The binder covers a largely helical face of LexA, the bacterial repressor of the SOS response to DNA damage. On one side of this face, aromatic and aliphatic side chains lie beside a pair of glutamates. On the other, a short loop leads into a cluster of arginines.

LexA target sequence: MGYYDSVYSEELPHRAISLYMYLKERTDKKGQCFPAMSTIAEELNLSRRTIQRAVADLEKAGFIKTEQRFRRKGGKSSLLYTILK

Starting nanobody sequence: QVQLVESGGGSVQAGGSLRLSCAASGSLSRILIVGWFRQAPGKEREGVAALFIRFRYTYYANSVKGRFTVSLDNAKNTVYLQMNSLKPEDTALYYCAAVRPGADDDDELKWYSYWGQGTQVTVSA

Structure prediction before any mutation:
Amino acid sequence: MGYYDSVYSEELPHRAISLYMYLKERTDKKGQCFPAMSTIAEELNLSRRTIQRAVADLEKAGFIKTEQRFRRKGGKSSLLYTILK
Amino acid sequence: QVQLVESGGGSVQAGGSLRLSCAASGSLSRILIVGWFRQAPGKEREGVAALFIRFRYTYYANSVKGRFTVSLDNAKNTVYLQMNSLKPEDTALYYCAAVRPGADDDDELKWYSYWGQGTQVTVSA
């Protein structure tokens, strides 16, 4: 099986496929990464709204989970993404 | 701005092969996806294959999986569609198209704003 084989067998929207592959490029040994939403949108050349939809698609299908991170003073930071499949 | 020109269409008998070319003028470096579409007379246009350029990932409609292959030649700035084991139902006008940067629509077909003029493929029994 190839590096992206888990998404080949799913009927995911192309936005979700693009996001999954992007996250896989950036994950550490724990399968985790935390790119800013604006960074993802810029690098994939998709709108922020499209990226938000793609996150929802991947979570619903069980490919990722997300956790809200916070700065030391309590303001929201970027999401932590964990690859599950 | 990207302009796309298809070529390589023609007539073949069932079981034959054709290779379509989609030559781009302008850079594909900011294009997330190049897609191949087809439209037979009296039918709606349908997606056939897609190339996710950054990831070199290819997607195929079930009706062509195993028979068609998409590839990219960076030096020629050209995307190819190799069509093998052609069937009469593959007869259609074939288009290549590229997704606009910043695509936002929930309907992914509407992401494609750069279209070629089309090249005809005719497969006789």

Residues are numbered sequentially along each chain, with no antibody numbering scheme. All structures and binding changes here are computed predictions, and none is measured.

At the start, the nanobody's CDR2 lays F52, F55 and Y57 across a LexA patch that includes Y8, I17, M21 and Y22, while its R54 pairs with LexA E25 and E43. CDR3 hydrogen-bonds through its backbone to the LexA loop at N45 and S47, and sets its D104 and D106 against LexA R15, R49 and R53. CDR1 touches LexA H14, N45 and L46. This design is the current lead until a variant outperforms it.

Versus the current lead, the W111→D variant is probably a much weaker binder. The tryptophan, in CDR3, packs against LexA R15, L46 and T50. Aspartate gives up that packing for a hydrogen bond to LexA H14, and the whole pose shifts. I infer that a small carboxylate cannot replace the broad ring, even with arginines nearby.

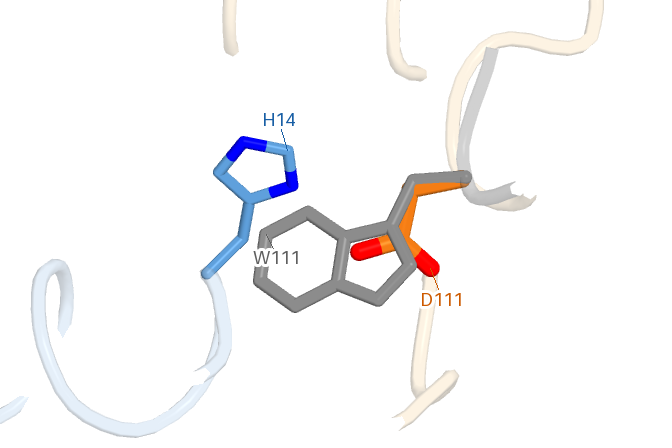
W111→D near LexA H14, with the old binder laid onto the new pose, the old side chain gray, the new one orange and target residues blue. In every panel, a dashed line is a polar contact in that particular model; the text follows the consensus of the predictions, so the two can differ.

My read on Y112→N is a large predicted loss in affinity. This CDR3 tyrosine only grazes LexA H14, yet with asparagine the nanobody can no longer be placed reliably. So slight a contact does not explain that, though the ring may help support the loop.

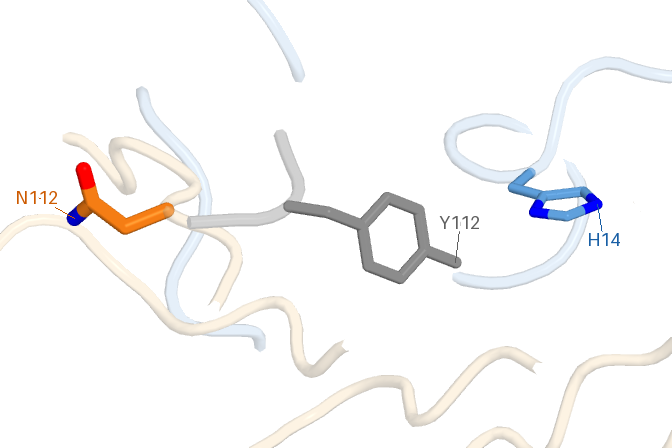
Y112→N near LexA H14, with the variant laid onto the earlier design's pose.

It seems that the D105→E variant binds about as strongly as the current lead in the model, so the aspartate stays. That CDR3 residue just reaches LexA R53, and glutamate brushes both R15 and R53. Keeping a negative charge beside these arginines presumably makes the extra methylene harmless.

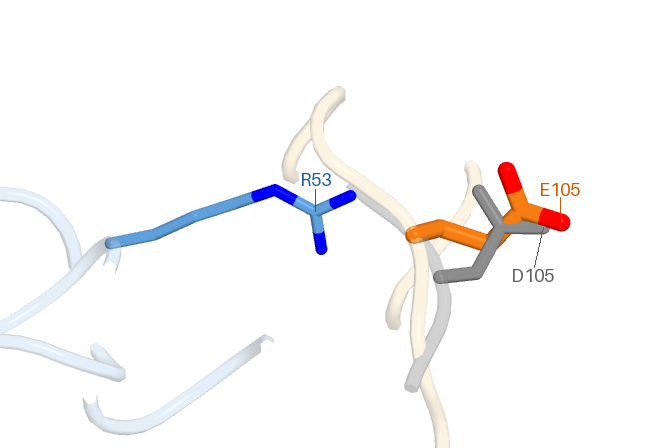
D105→E beside LexA R53.

The D105→N variant is predicted to be a far weaker binder than the current lead. Asparagine has nearly the shape of aspartate and sits just as loosely, near LexA R15, T50 and R53. Set beside the glutamate result, this suggests that the charge matters, acting at a distance without a salt bridge.

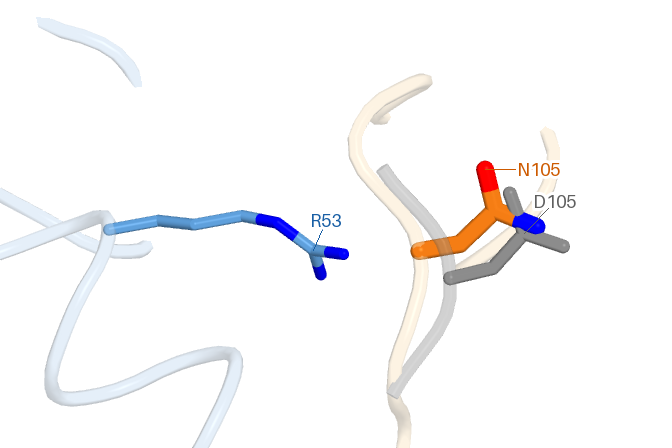
D105→N beside LexA R53.

For I33→P, I read a probable loss in affinity. The CDR1 isoleucine packs against LexA H14, which proline hardly reaches. The pose shifts, and the salt bridge from the binder's R54 to LexA E43 is lost. Proline both removes a branched side chain and restricts the backbone, and either could be responsible.

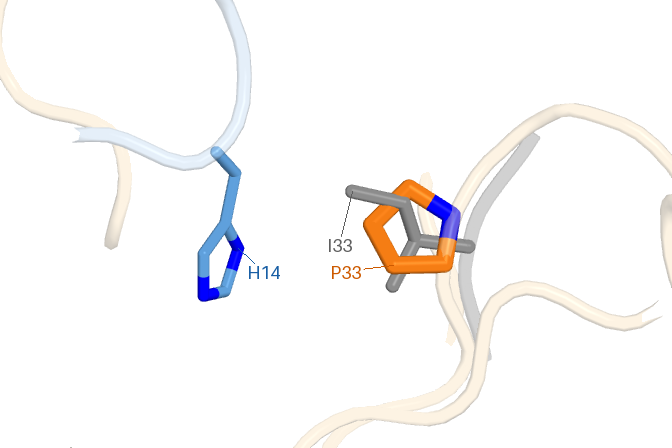
I33→P next to LexA H14.

The D106→Q variant seems, by prediction, to bind about as well as the current lead, and it is not adopted. The CDR3 aspartate forms salt bridges with LexA R15 and R53, whereas glutamine simply lies against R53. Exposed ion pairs often gain little over being solvated, which may be why these prove dispensable.

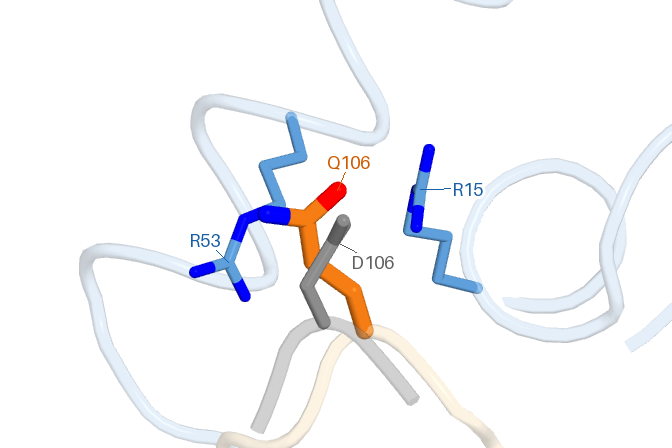
D106→Q with LexA R15 and R53.

Against the current lead, Y57→G probably gives a much weaker binder. The CDR2 tyrosine covers LexA Y8, I17 and M21, and glycine leaves only a faint touch on Y8 and M21. The binder's Y59 picks up I17, but that apparently cannot make up for taking a ring off a hydrophobic patch.

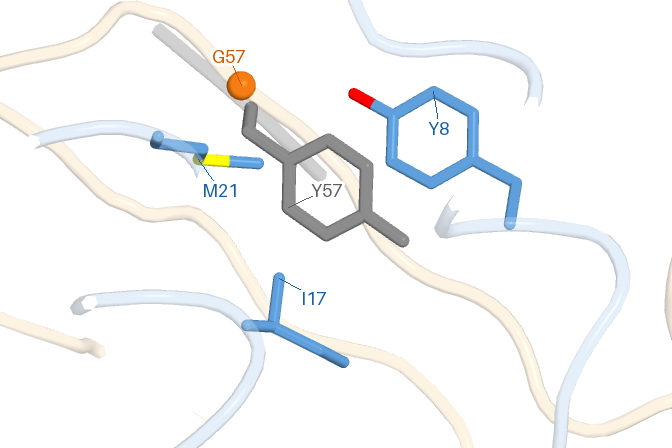
Y57→G with LexA Y8, I17 and M21.

I read D104→R as a steep drop in predicted affinity. This CDR3 aspartate hydrogen-bonds to LexA S47 and pairs with R49, and with arginine no dependable pose emerges. The likely trouble is a long, positive side chain driven into an already basic surface.

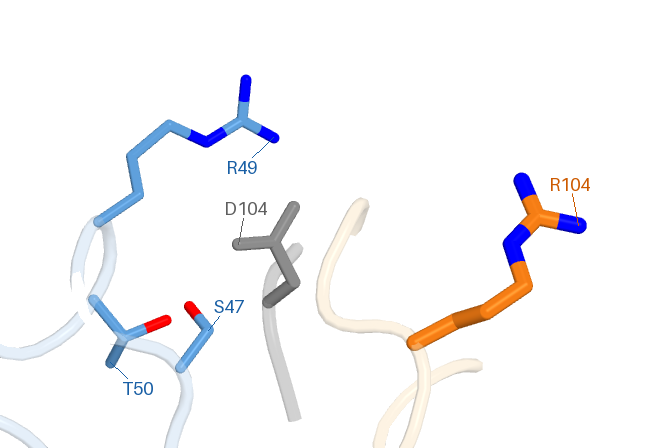
D104→R near LexA S47, R49 and T50, with the variant laid onto the earlier design's pose.

It seems that D105→L binds much less strongly than the current lead, as modelled. Where aspartate sits at the edge of LexA R53, leucine leaves the complex without a trustworthy pose. Both neutral replacements fare badly while glutamate is tolerated, which points again to the negative charge.

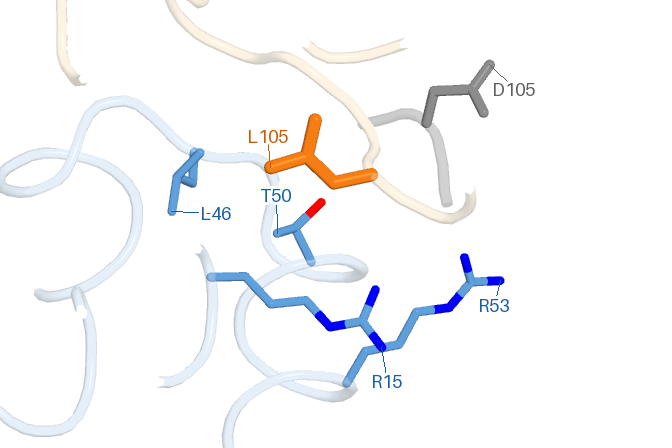
D105→L among LexA R15, L46, T50 and R53.

Versus the current lead, the Y57→F variant is predicted to be the stronger binder. The ring keeps LexA M21 but trades Y8 and I17 for Y4 and V7, near the target's N-terminus. The binder's F55 also reaches LexA Y4, its Y59 meets V7, and its T58 backbone hydrogen-bonds to Y8. Given the glycine result, I infer that the ring is what counts, and that shedding the hydroxyl lets it settle among nonpolar neighbors. This variant becomes the current lead.

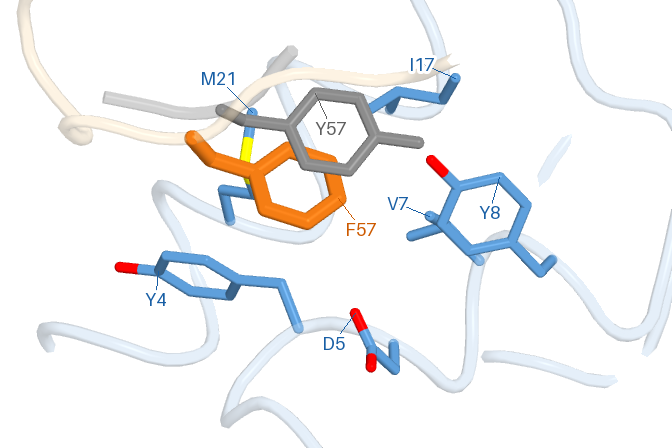
Y57→F with LexA Y4, D5, V7, Y8, I17 and M21.

My read on I31→V is a probable gain in affinity. Neither side chain at this CDR1 position makes lasting contact with LexA, so any effect is presumably indirect. The binder's L32, A50 and F52 gain packing on LexA N45, H14 and S18, respectively, while its R54 loses the salt bridge to E43. The smaller residue may let the loops reseat, though the contacts do not establish a cause. The current lead now carries both Y57→F and I31→V.

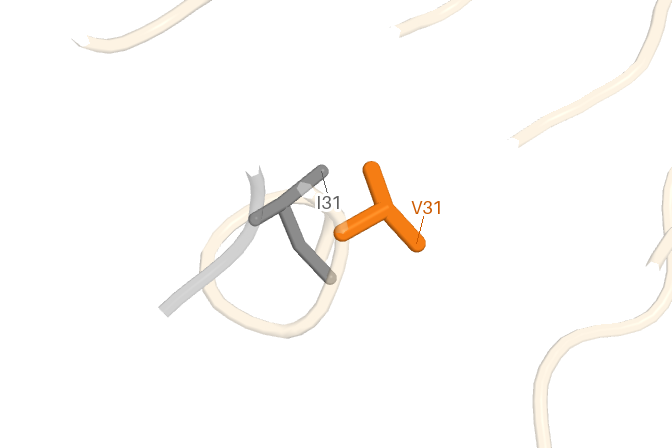
I31→V, with no LexA residue close enough to be drawn.

The F55→M variant seems to bind far less strongly than the current lead in the prediction. The CDR2 phenylalanine spans LexA Y4, M21, Y22, E25 and L44. Methionine keeps M21 and Y22 and adds S18, but lets go of the rest. Hydrophobicity alone is apparently not enough where a flat, rigid ring can bridge the site.

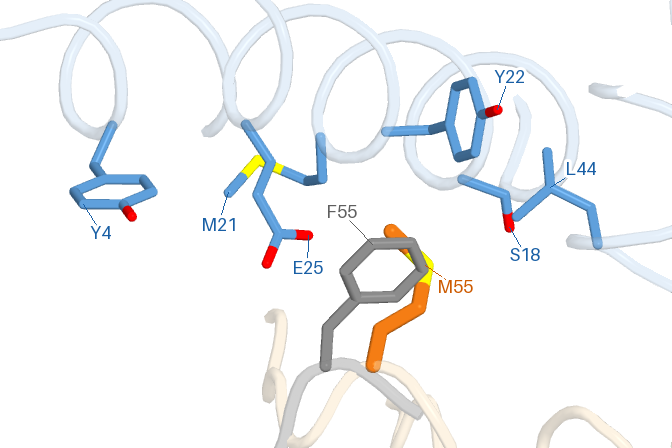
F55→M with LexA Y4, S18, M21, Y22, E25 and L44.

Compared with the current lead, A50→S is probably a much weaker binder. The CDR2 alanine packs against LexA H14, and serine keeps that contact and adds a hydrogen bond to it. Elsewhere, the binder's F55 loses LexA Y4. The local contacts do not account for the outcome, but burying a hydroxyl may cost more than the new bond returns.

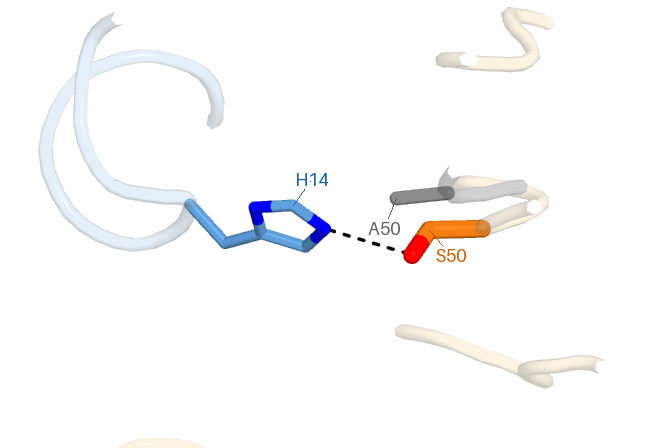
A50→S against LexA H14.

For I33→R, my read is a large loss in predicted affinity. In the current lead, the isoleucine only skims LexA H14 and S18. Arginine packs on H14, but the binder's A50 loses that residue and its F52 loses S18. A bulky cation near LexA R15 may disturb the fit and, as with proline, the compact branched side chain is gone.

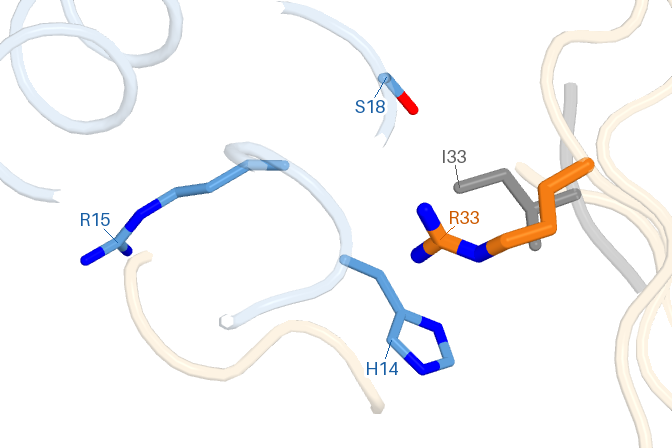
I33→R with LexA H14, R15 and S18.

It seems that the G102→M variant binds much more weakly than the current lead, again by prediction. The CDR3 glycine makes a backbone-to-backbone hydrogen bond with LexA N45. Methionine keeps it and adds packing on N45 and L46, while the binder's L32 loses N45. I suspect that a side chain crowds this junction or strains a turn that suits glycine.

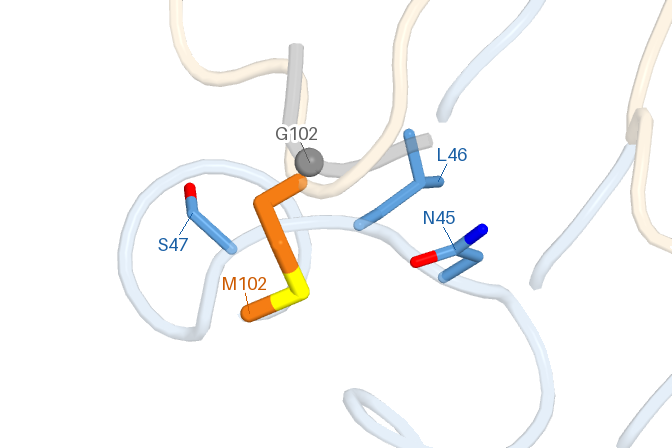
G102→M along LexA N45, L46 and S47.

Versus the current lead, the Y59→F variant is expected to be a far weaker binder. The CDR2 tyrosine packs against LexA V7, Y8 and I17, and phenylalanine retains only Y8. The hydroxyl has no evident hydrogen bond to the target, but may help position the ring. The substitution that is favored at the binder's position 57 thus does not transfer to 59.

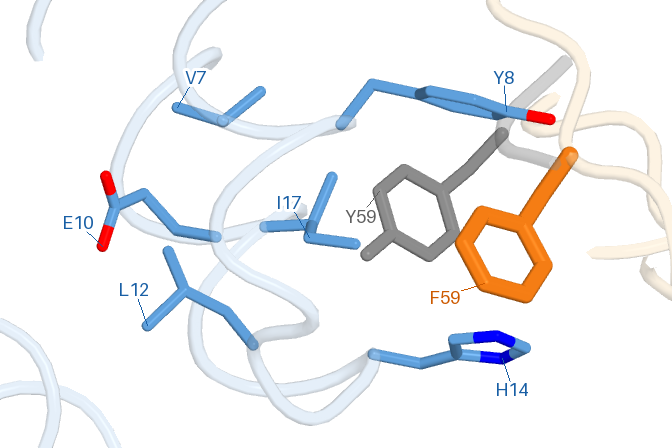
Y59→F with LexA V7, Y8, E10, L12, H14 and I17.

The best design overall is the starting nanobody with I31→V + Y57→F. It is predicted to bind much more strongly than the start, and its interface is modelled with confidence.

Final nanobody sequence: QVQLVESGGGSVQAGGSLRLSCAASGSLSRVLIVGWFRQAPGKEREGVAALFIRFRFTYYANSVKGRFTVSLDNAKNTVYLQMNSLKPEDTALYYCAAVRPGADDDDELKWYSYWGQGTQVTVSA

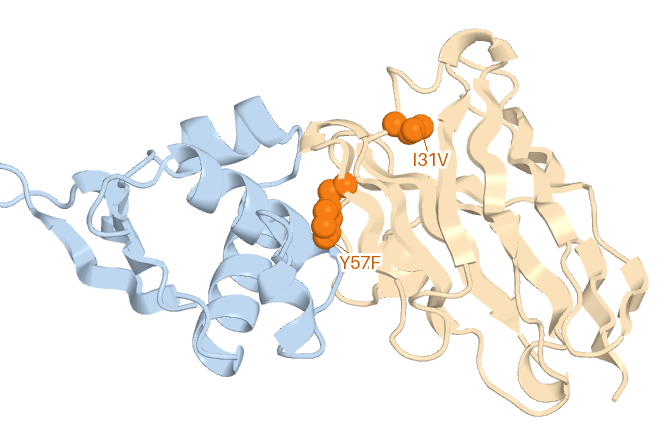
The whole final complex, with LexA pale blue, the nanobody pale orange and the side chains that differ from the start as orange spheres.

What the predictions favor on this target is aromatic cover for the hydrophobic patch and negative charge facing the arginines. In CDR2, that means phenylalanine at 55 across LexA M21, Y22 and L44, phenylalanine at 57 against Y4, V7 and M21, and tyrosine at 59 against V7, Y8 and I17. The binder's F52 also lies on this patch, although it is never varied. In CDR3, the predictions favor tryptophan at 111 over LexA R15, L46 and T50, tyrosine at 112 beside H14, aspartate at 104 and either acidic residue at 105, while 106 tolerates glutamine. Elsewhere in the binder they prefer compact residues: valine at 31, isoleucine at 33, alanine at 50 and glycine at 102.

The changes they disfavor are removing the binder's interface rings, neutralizing 105, putting arginine at 104 or 33, and putting proline at 33. An added contact is not reason enough for a substitution, since a new hydrogen bond from 50 and new packing from 102 both come with large predicted losses.